# An antibody Fv against a bacterial HeH/LEM domain: reading the interface mutation by mutation

The target is a HeH/LEM domain-containing protein from Bacillales; domains of this family are small and largely helical.

Target sequence: MPFNVVLAKNAKVNGKRYKSGQTAENVSDELFEELEERGLVTSHEAVENNDDKLPDYKKITADQIKEQLAKLEIDFEGVADKKDLYALLEEALKKEGE

The binder is an antibody Fv, a VH paired with a VL. Residue numbers run sequentially along each chain and do not follow an antibody numbering scheme.

Starting design: VH: EVQLVESGGGVVQPGRSLRLSCAASGFTLDEGQMHWVRQAPGRGLEWVAVIIVPIDSTHYVDSVKGRFTISRDNSKNTLYLQMNSLRAEDTAVYFCASYLRRGNKAVPYWGQGTLVTVSS VL: DIQMTQSPSSLSASVGDRVTITCRASQSIESSLNWYQQKPGKAPNLLIFAASNLQSGVPSRFSGSGSGTEFTLTISSLQPEDFAAYYCLQTYDQIQTFGQGTRLEIK

Predicted complex (target, then binder):
């Protein structure tokens, strides 16, 4: 899911130079994680697409839910119940769509 | 800077109620799990309850089900334990614990505990 | 509920000794096991998380190993400050379980 990212410091993103406070558009998930780890993100807004659609409960396994939660960096340690795992995923995807 | 502070403990008679609070400061508890753990005098640690944030799913040790309720107030970054129908075996130091783990990084926070004594 | 069986329940040892404490789970908990140290009147201190990861600030003489159902905490050379109670905690499911504890005493 791409992001529009407000930069905390001067940075080069996708081959373009940005100043502190400027917005880099359509930043990939991988690049966003790199920028965030480096402390370069002031704020971000998800660009709407259909990749973050909530899966059908009957069609997704608990393990698949955990994989998605891990990608979203949501802590699910100690959560074994599929209902709770799915509820965590639903909440995480709802926040991303906002 | 980061801390958890329990309050609300005291001496009460059997059958009475107490509400424990656990105030977090220095960070926001907006995801993950919040726990209550207790320790009777001279005894080992016993896990009591968890609330899974933000979905607020709750779970309890069998001995307290129906009597204790774990909850939170997100605006105050505070965890609660409502303890009803208290019994002598509920006498313990009650700790709150907030545990945030991501990959191989853990940020455990424990309070110093609050003593609850249930005696006639 | 997943039961945790911790052994020994008490142990006497001297400064400089190597000490091993074990926990066994009634079912596989993968690596979802923490080790805690507790001194009298104090909150527990996390030593090891996820079976083998040393918590920040914990001396390297502490180590954890195991997965599945059997787990070990090792102190390679005891120091005076290590005489305390030790607990394992399974974090595999929503209803967590401590082992009954090990009291580690001097001598």
């Amino acid at each position: 899911m791409p992001f529009n990212v407000v930069l905390a410091k001067n940075a080069k993103v996708n081959g373009k130079r940005y100043k502190s406070g400027q917005t880099a558009e359509n930043v990939s998930d991988e690049l966003f994680e790199e920028l965030e780890e480096r402390g370069l993100v002031t704020s971000h807004e998800a660009v709407e697409n259909n990749d973050d659609k909530l899966p059908d409960y009957k069609k997704i396994t608990a393990d698949q839910i955990k994989e998605q939660l891990a990608k979203l960096e949501i802590d699910f340690e100690g959560v074994a119940d599929k209902k709770d795992l799915y509820a965590l995923l639903e909440e995480a995807l709802k926040k991303e769509g906002e | 800077e980061v801390q958890l502070v329990e309050s609300g403990g005291g001496v009460v008679q059997p059958g009475r109620s107490l509400r424990l609070s656990c105030a977090a400061s220095g960070f926001t508890l907006d995801e993950g799990q919040m726990h209550w753990v207790r320790q009777a005098p001279g005894r080992g640690l016993e896990w009591v309850a968890v609330i899974i944030v933000p979905i607020d799913s709750t779970h309890y040790v069998d001995s307290v089900k129906g009597r204790f309720t774990i909850s939170r107030d997100n605006s105050k970054n505070t965890l609660y334990l409502q303890m009803n129908s208290l019994r002598a075996e509920d006498t313990a130091v009650y700790f709150c614990a907030s545990y945030l783990r991501r990959g191989n990084k853990a940020v455990p926070y424990w309070g110093q505990g609050t003593l609850v004594t249930v005696s006639s | 509920d997943i039961q945790m069986t911790q052994s020994p329940s008490s142990l006497s040892a001297s400064v400089g000794d190597r000490v091993t404490i074990t926990c066994r789970a009634s079912q596989s908990i993968e690596s979802s096991l923490n080790w805690y140290q507790q001194k009298p009147g104090k909150a527990p201190n996390l030593l090891i998380f996820a079976a083998s990861n040393l918590q920040s600030g914990v001396p390297s003489r502490f180590s954890g190993s195991g997965s599945g159902t059997e787990f070990t905490l090792t102190i390679s050379s005891l120091q005076p400050e290590d005489f305390a109670a030790y607990y394992c905690l399974q974090t595999y499911d929503q209803i967590q379980t401590f082992g009954q504890g090990t009291r580690l005493e001097i001598k």

Everything reported here, structures and outcomes alike, is computed rather than measured, and whether any of these designs really binds is unknown.

The site on the target has two parts. One is a loop from E73 to D81, with acidic residues E73, D75, E77 and D81 around I74, V79 and A80. The other is a helix presenting D84, A87, L88, E91, A92 and K95. It is a surface rich in negative charge, with small greasy patches in between. In the starting design, CDR-H2 of VH lies against the helix, while CDR-H3 and CDR-L3 of VL meet the loop.

## CDR-H3 beside the acidic loop

The first mutation is VH Y99K. Y99 sits in CDR-H3 and makes only slight contact with target D75 and E77. Upon Y99K, the complex with the target is predicted to form more readily. K99 now forms salt bridges with both acids and packs against E77. The likely reason is charge: a lysine suits two neighboring carboxylates better than a neutral tyrosine does. K99 is carried forward.

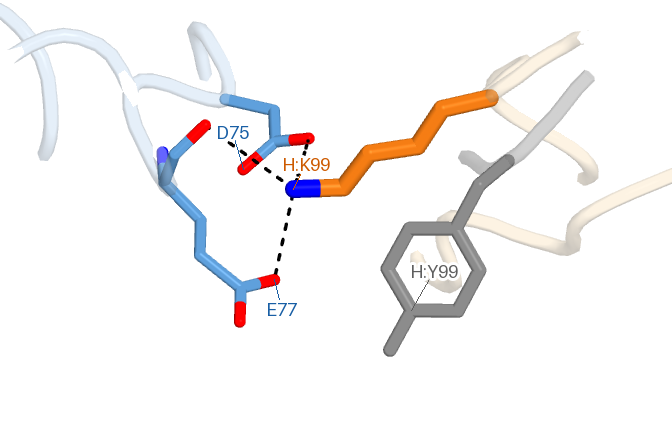
Close-up of VH Y99K with target D75 and E77; the old side chain is gray, the new one orange and the target's residues blue. Each close-up shows one of several predicted models, with close polar atoms joined by dashes; some don't hold up in repeat predictions, and the text doesn't count them.

The next mutant keeps the positive charge but changes its shape: VH K99R, at the residue that now bridges target D75 and E77. The mutation makes predicted binding no different, so K99 stays. R99 repeats the same salt bridges and the same packing on E77, which probably explains the tie.

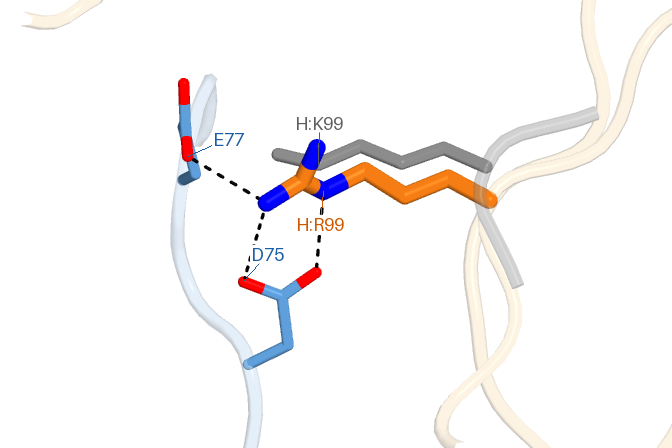
Close-up of VH K99R with target D75 and E77.

## CDR-H2 against the helix

A triple mutant follows: VH P54Y, I55L and S57V. In the best design so far, P54 packs on target E91, I55 nestles against D84, A87 and L88, and S57 hydrogen-bonds to D84. For this variant the predicted affinity shows a large loss. The model finds no placement it trusts, so there are no new contacts to read. Valine's side chain cannot replace the serine's hydrogen bond, which may contribute, but the three changes cannot be separated.

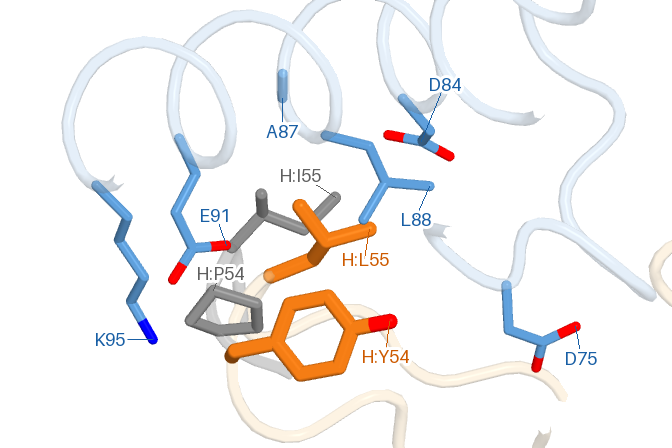
Close-up of VH I55L and P54Y with target D75, D84, A87, L88, E91 and K95.

VH I55G tests position 55 alone, removing the side chain that covers target D84, A87 and L88. Binding to the target is what is examined, and the computed result is a loss relative to the best design so far. G55 has no lasting contact. Neighboring P54 shifts onto A87 and L88, and R101 gains a salt bridge with E91, but I52 lets go of V79 and H59 loses its hydrogen bond to D84. The simplest inference is that glycine has no side chain to fill the space.

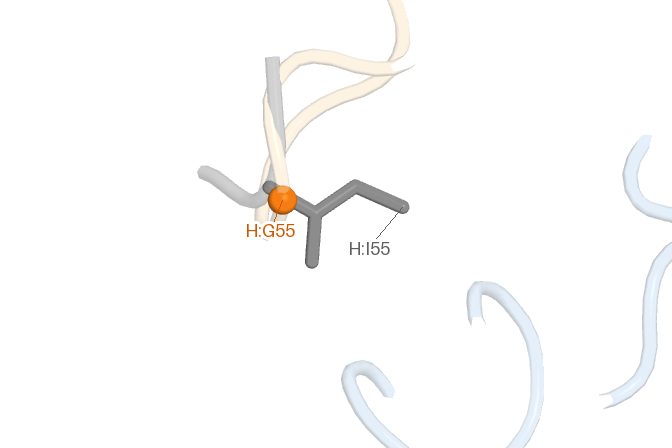
Close-up of VH I55G, with the old binder laid onto the new pose; no target residue is close enough to be drawn.

Another triple mutant combines VH P54V and I55F with VL Q94N. P54 and I55 hold their places on the helix, while Q94, in CDR-L3, packs on target V79 and hydrogen-bonds to the backbone of A80. Upon these mutations, the complex is predicted to form far less readily. Again no reliable pose emerges, so the contacts cannot say which change matters most.

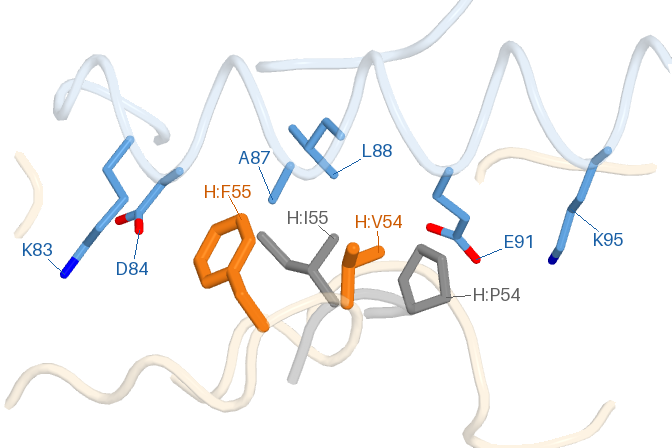
Close-up of VH I55F and P54V with target K83, D84, A87, L88, E91 and K95.

VH I55R puts a long, charged side chain where isoleucine touches target D84, A87 and L88. The mutation makes modelled binding no different, and I55 is retained. R55 packs on K83, D84 and A87 and forms a salt bridge with D84, while H59 loses its hydrogen bond to that same acid. Charge pairing plausibly makes up for the greasy contact given up at L88.

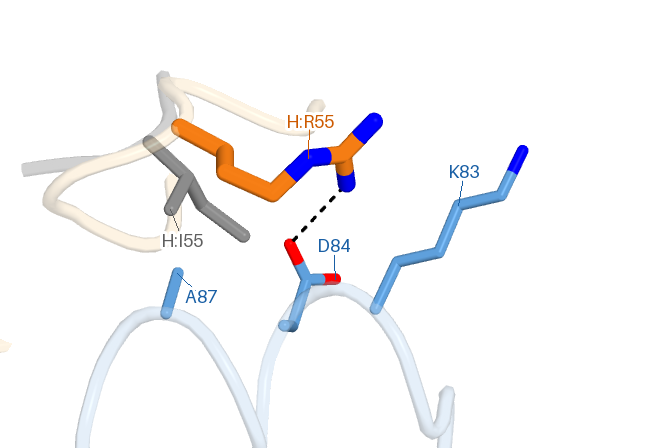
Close-up of VH I55R with target K83, D84 and A87, with the old binder laid onto the new pose.

## Across CDR-H2, CDR-H3 and CDR-L3

The next mutant spreads over three loops: VH I52V and K99Q with VL D93E. I52 packs on target V79, K99 bridges D75 and E77, and D93 only grazes G78 and A80. The predicted affinity is at parity, and the best design so far stands. V52 and Q99 touch the target only lightly, and E93 is no closer than D93 was. Elsewhere, however, I55 reaches E91, L100 packs on D75, and R101 hydrogen-bonds to D75 through its own backbone. These gains may offset the lost salt bridges.

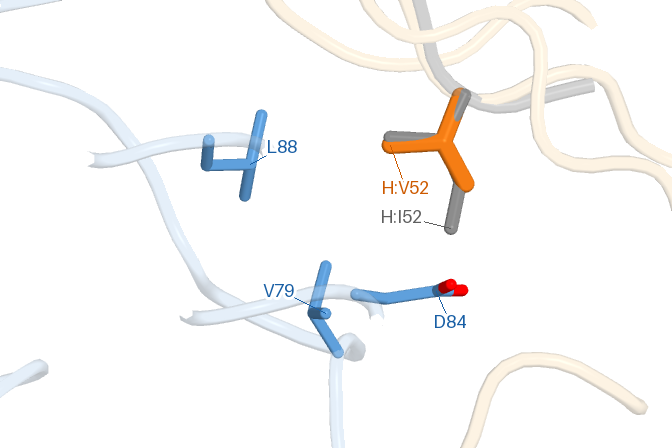
Close-up of VH I52V with target V79, D84 and L88.

VH I55R returns, now alongside VH K99N and VL Q94N. The residues replaced are the isoleucine on the helix, the lysine between D75 and E77, and the glutamine at V79 and A80. Binding is what is examined for this variant, and the result is a large predicted loss relative to the best design so far. No trustworthy pose is available. Since I55R alone holds level, the drop more likely involves K99N, Q94N or the combination.

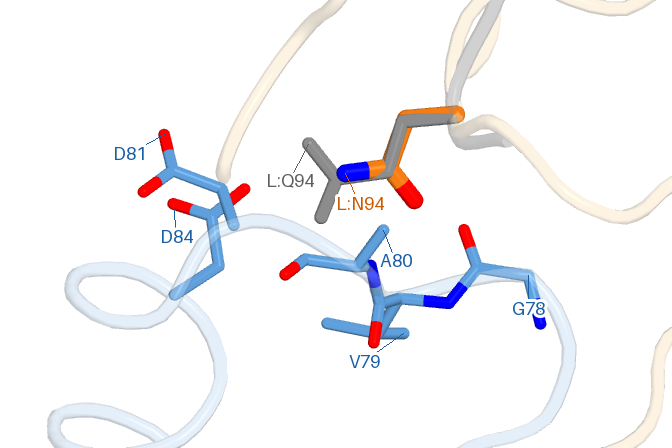
Close-up of VL Q94N with target G78, V79, A80, D81 and D84, the variant laid onto the earlier design's pose.

VH A106L enlarges a CDR-H3 residue that just brushes target D75. Upon A106L, the complex is expected to form as readily as before, so A106 remains. L106 packs on D75 and hydrogen-bonds to it through its backbone, but K99 loses its salt bridge with that acid. One contact seems to be traded for another.

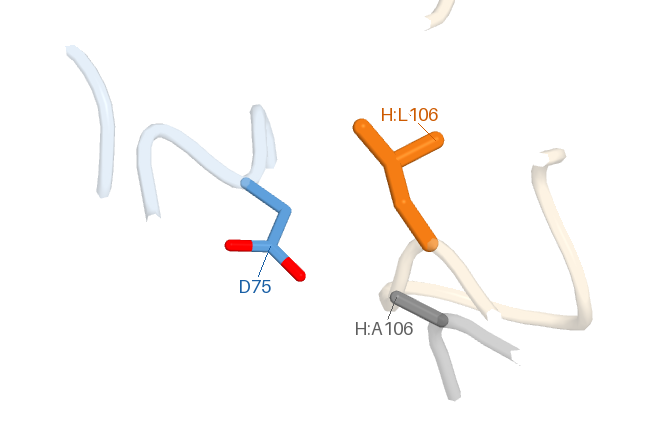
Close-up of VH A106L with target D75.

Three loops change again in the mutant VH I52F, R101P and VL Q94H. I52 packs on target V79, R101 lightly touches E73 and I74, and Q94 contacts V79 and the backbone of A80. Together the mutations make predicted binding weaker. F52 keeps V79, P101 loses contact, and H94 packs on A80 while its backbone pairs with that of G78. Losing the glutamine's side-chain hydrogen bond may hurt, though no single change can be blamed.

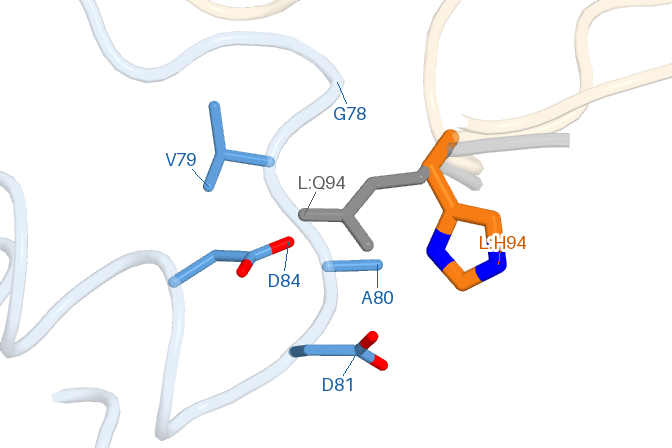
Close-up of VL Q94H with target G78, V79, A80, D81 and D84.

VH I52V is then made by itself, trimming the side chain that packs on target V79. The variant shows a predicted affinity loss. Yet V52 packs on both V79 and L88, and E31 gains a salt bridge with K95. The contacts do not explain this result.

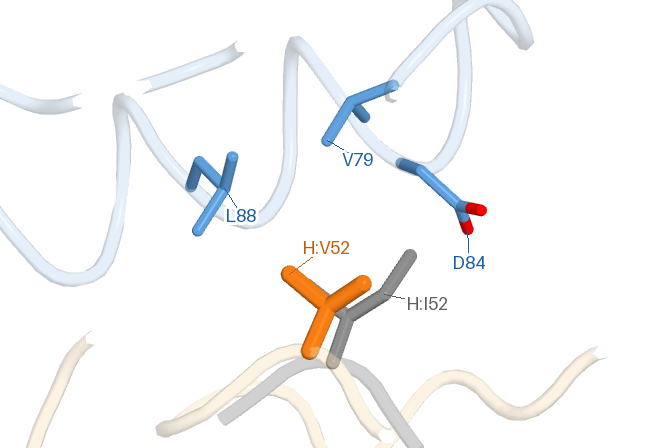
Close-up of VH I52V with target V79, D84 and L88.

The following mutant carries VH D30S, S57R and R101L. D30 lies near target K95, S57 hydrogen-bonds to D84, and R101 skims E73 and I74. Binding to the target is again the question, and the computed answer is a loss relative to the best design so far. S30 has no lasting contact, but R57 forms a salt bridge with D84, L101 packs on I74 and pairs backbone to backbone with D75, and E31 bridges K95. The contacts look richer, so they leave the loss unexplained.

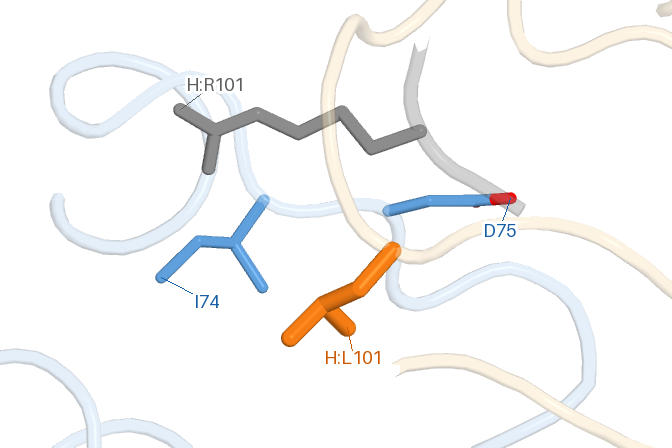
Close-up of VH R101L with target I74 and D75, with the old binder laid onto the new pose.

## CDR-H1 at the far end of the helix

VH E31F replaces a CDR-H1 glutamate that only skirts target I74. Upon E31F, the complex is predicted to form more readily. F31 packs on I74, L88, E91 and A92, and neighboring D30 gains a salt bridge with K95. A broad aromatic ring probably suits this partly greasy patch better than a charged glutamate. F31 joins K99 in the best design so far.

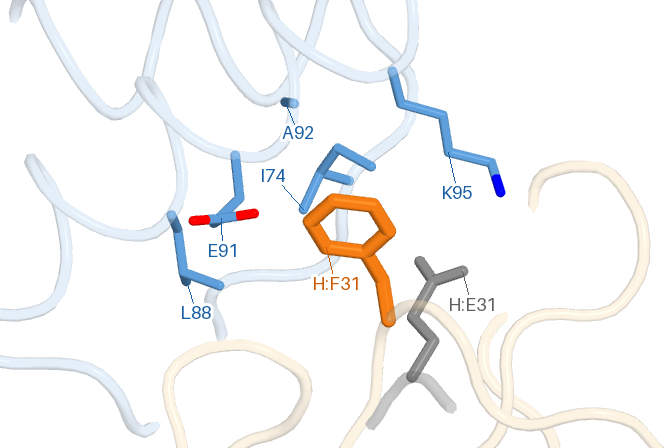
Close-up of VH E31F with target I74, L88, E91, A92 and K95.

## CDR-H3 and its neighboring loops

VH R101I exchanges a charged CDR-H3 residue, which hydrogen-bonds to the backbone of target E73, for a greasy one. The mutation makes predicted binding no different, and R101 stays for now. I101 packs on D75, while K99 no longer packs on E77. New packing may roughly balance the lost hydrogen bond.

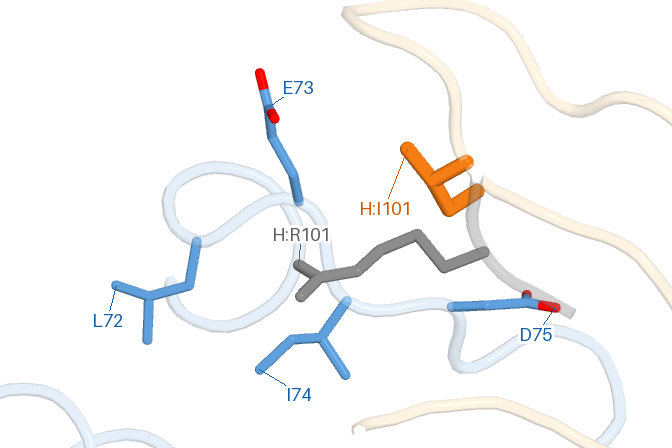
Close-up of VH R101I with target L72, E73, I74 and D75.

A triple mutant joins VH I55Y and N104V with VL Q94K. I55 covers target D84, A87 and L88, N104 has no lasting contact, and Q94 hydrogen-bonds to the backbone of D81. The variant's predicted affinity shows a large loss. With no dependable pose, the contacts offer no explanation, and the three changes remain entangled.

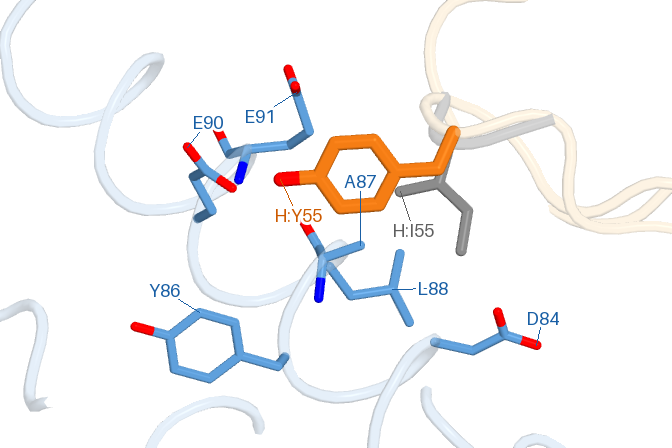
Close-up of VH I55Y with target D84, Y86, A87, L88, E90 and E91, the variant laid onto the earlier design's pose.

VH I52L, R101I and G103N come together next. I52 packs on target V79 and L88, R101 hydrogen-bonds to the backbone of E73, and G103 has no lasting contact. Binding is examined once more, and the result is a predicted gain over the best design so far. L52 packs on V79 and D84, I101 packs on E73, and N103 still touches nothing. Elsewhere, VL N34 hydrogen-bonds to E77 and VL Q94 to D84, while F31 leaves L88. R101I alone is level, so the gain probably needs I52L, G103N or the combination. All three are carried forward.

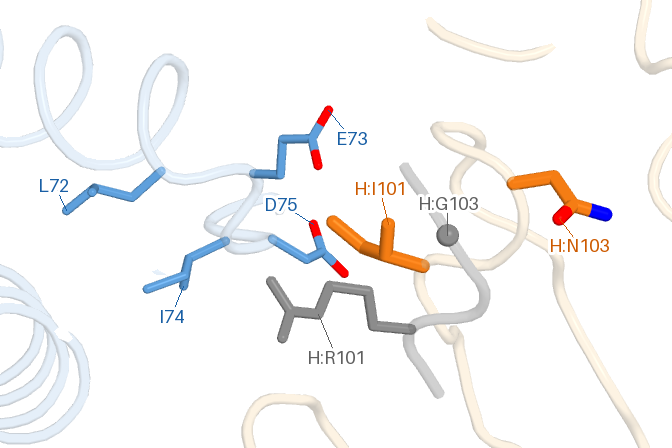
Close-up of VH R101I and G103N with target L72, E73, I74 and D75.

VH I55M and S57D are combined with VL Q94R. I55 packs on target D84, A87 and L88, S57 hydrogen-bonds to D84, and Q94 packs on V79, A80 and D81 while hydrogen-bonding to D84 and the backbone of A80. Upon these mutations, the complex is predicted to form far less readily. No pose can be trusted. S57D places a negative charge near D84, where repulsion is a plausible part of the problem, but nothing isolates it.

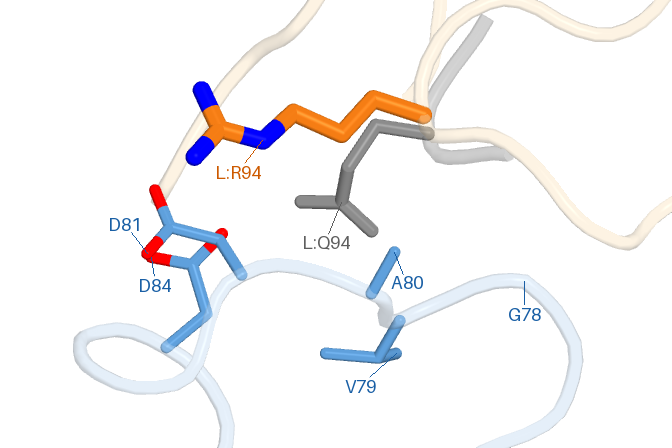
Close-up of VL Q94R with target G78, V79, A80, D81 and D84, the variant laid onto the earlier design's pose.

The run ends here. The overall best design carries VH E31F, I52L, Y99K, R101I and G103N, with VL unchanged. It is predicted to bind far better than the starting design, and its modelled interface is held with moderate confidence.

Final design: VH: EVQLVESGGGVVQPGRSLRLSCAASGFTLDFGQMHWVRQAPGRGLEWVAVILVPIDSTHYVDSVKGRFTISRDNSKNTLYLQMNSLRAEDTAVYFCASKLIRNNKAVPYWGQGTLVTVSS VL: DIQMTQSPSSLSASVGDRVTITCRASQSIESSLNWYQQKPGKAPNLLIFAASNLQSGVPSRFSGSGSGTEFTLTISSLQPEDFAAYYCLQTYDQIQTFGQGTRLEIK

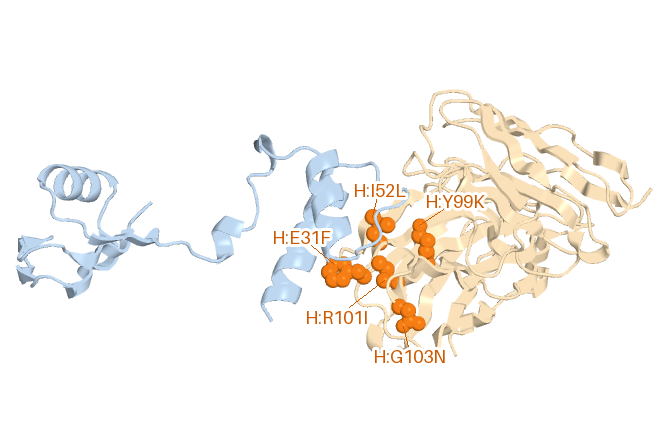
The whole final complex, with the target pale blue, the binder pale orange and the side chains that differ from the start shown as orange spheres.

## What this target wants from a binder

Against the acidic loop, the predictions favor a positive charge at VH 99, where lysine and arginine do equally well beside target D75 and E77. The charge may not be indispensable, since glutamine holds level in one combination. At VH 31, the predictions favor phenylalanine over glutamate, with its ring against I74, E91 and A92.

VH 55 needs a side chain with reach. Isoleucine serves well on D84, A87 and L88, arginine matches it alone, and glycine falls short. Leucine, phenylalanine, tyrosine and methionine appear only in combinations that fare far worse, so their own effects are unknown. At VH 52, leucine belongs to a winning combination, while valine alone loses despite keeping its contacts; greasiness by itself is not enough. VH 101 tolerates isoleucine.

The predictions also favor caution at VL Q94, which contacts V79, A80, D81 and D84 in the final design. Every mutant replacing it, with asparagine, histidine, lysine or arginine, ranks lower, though always with other changes. The same caution applies to VH P54, which packs on E91, and to VH S57, which hydrogen-bonds to D84. VH Q33, VH H59 and VL T91 also hold polar contacts in the final model, but they are never varied, so their importance is untested.

What to avoid, then, is an empty space at VH 55 and, more tentatively, several simultaneous changes among VH 54, 55 and 57 and VL 94. Added contacts alone are a poor guide: some mutants gain them and are still predicted to bind less well.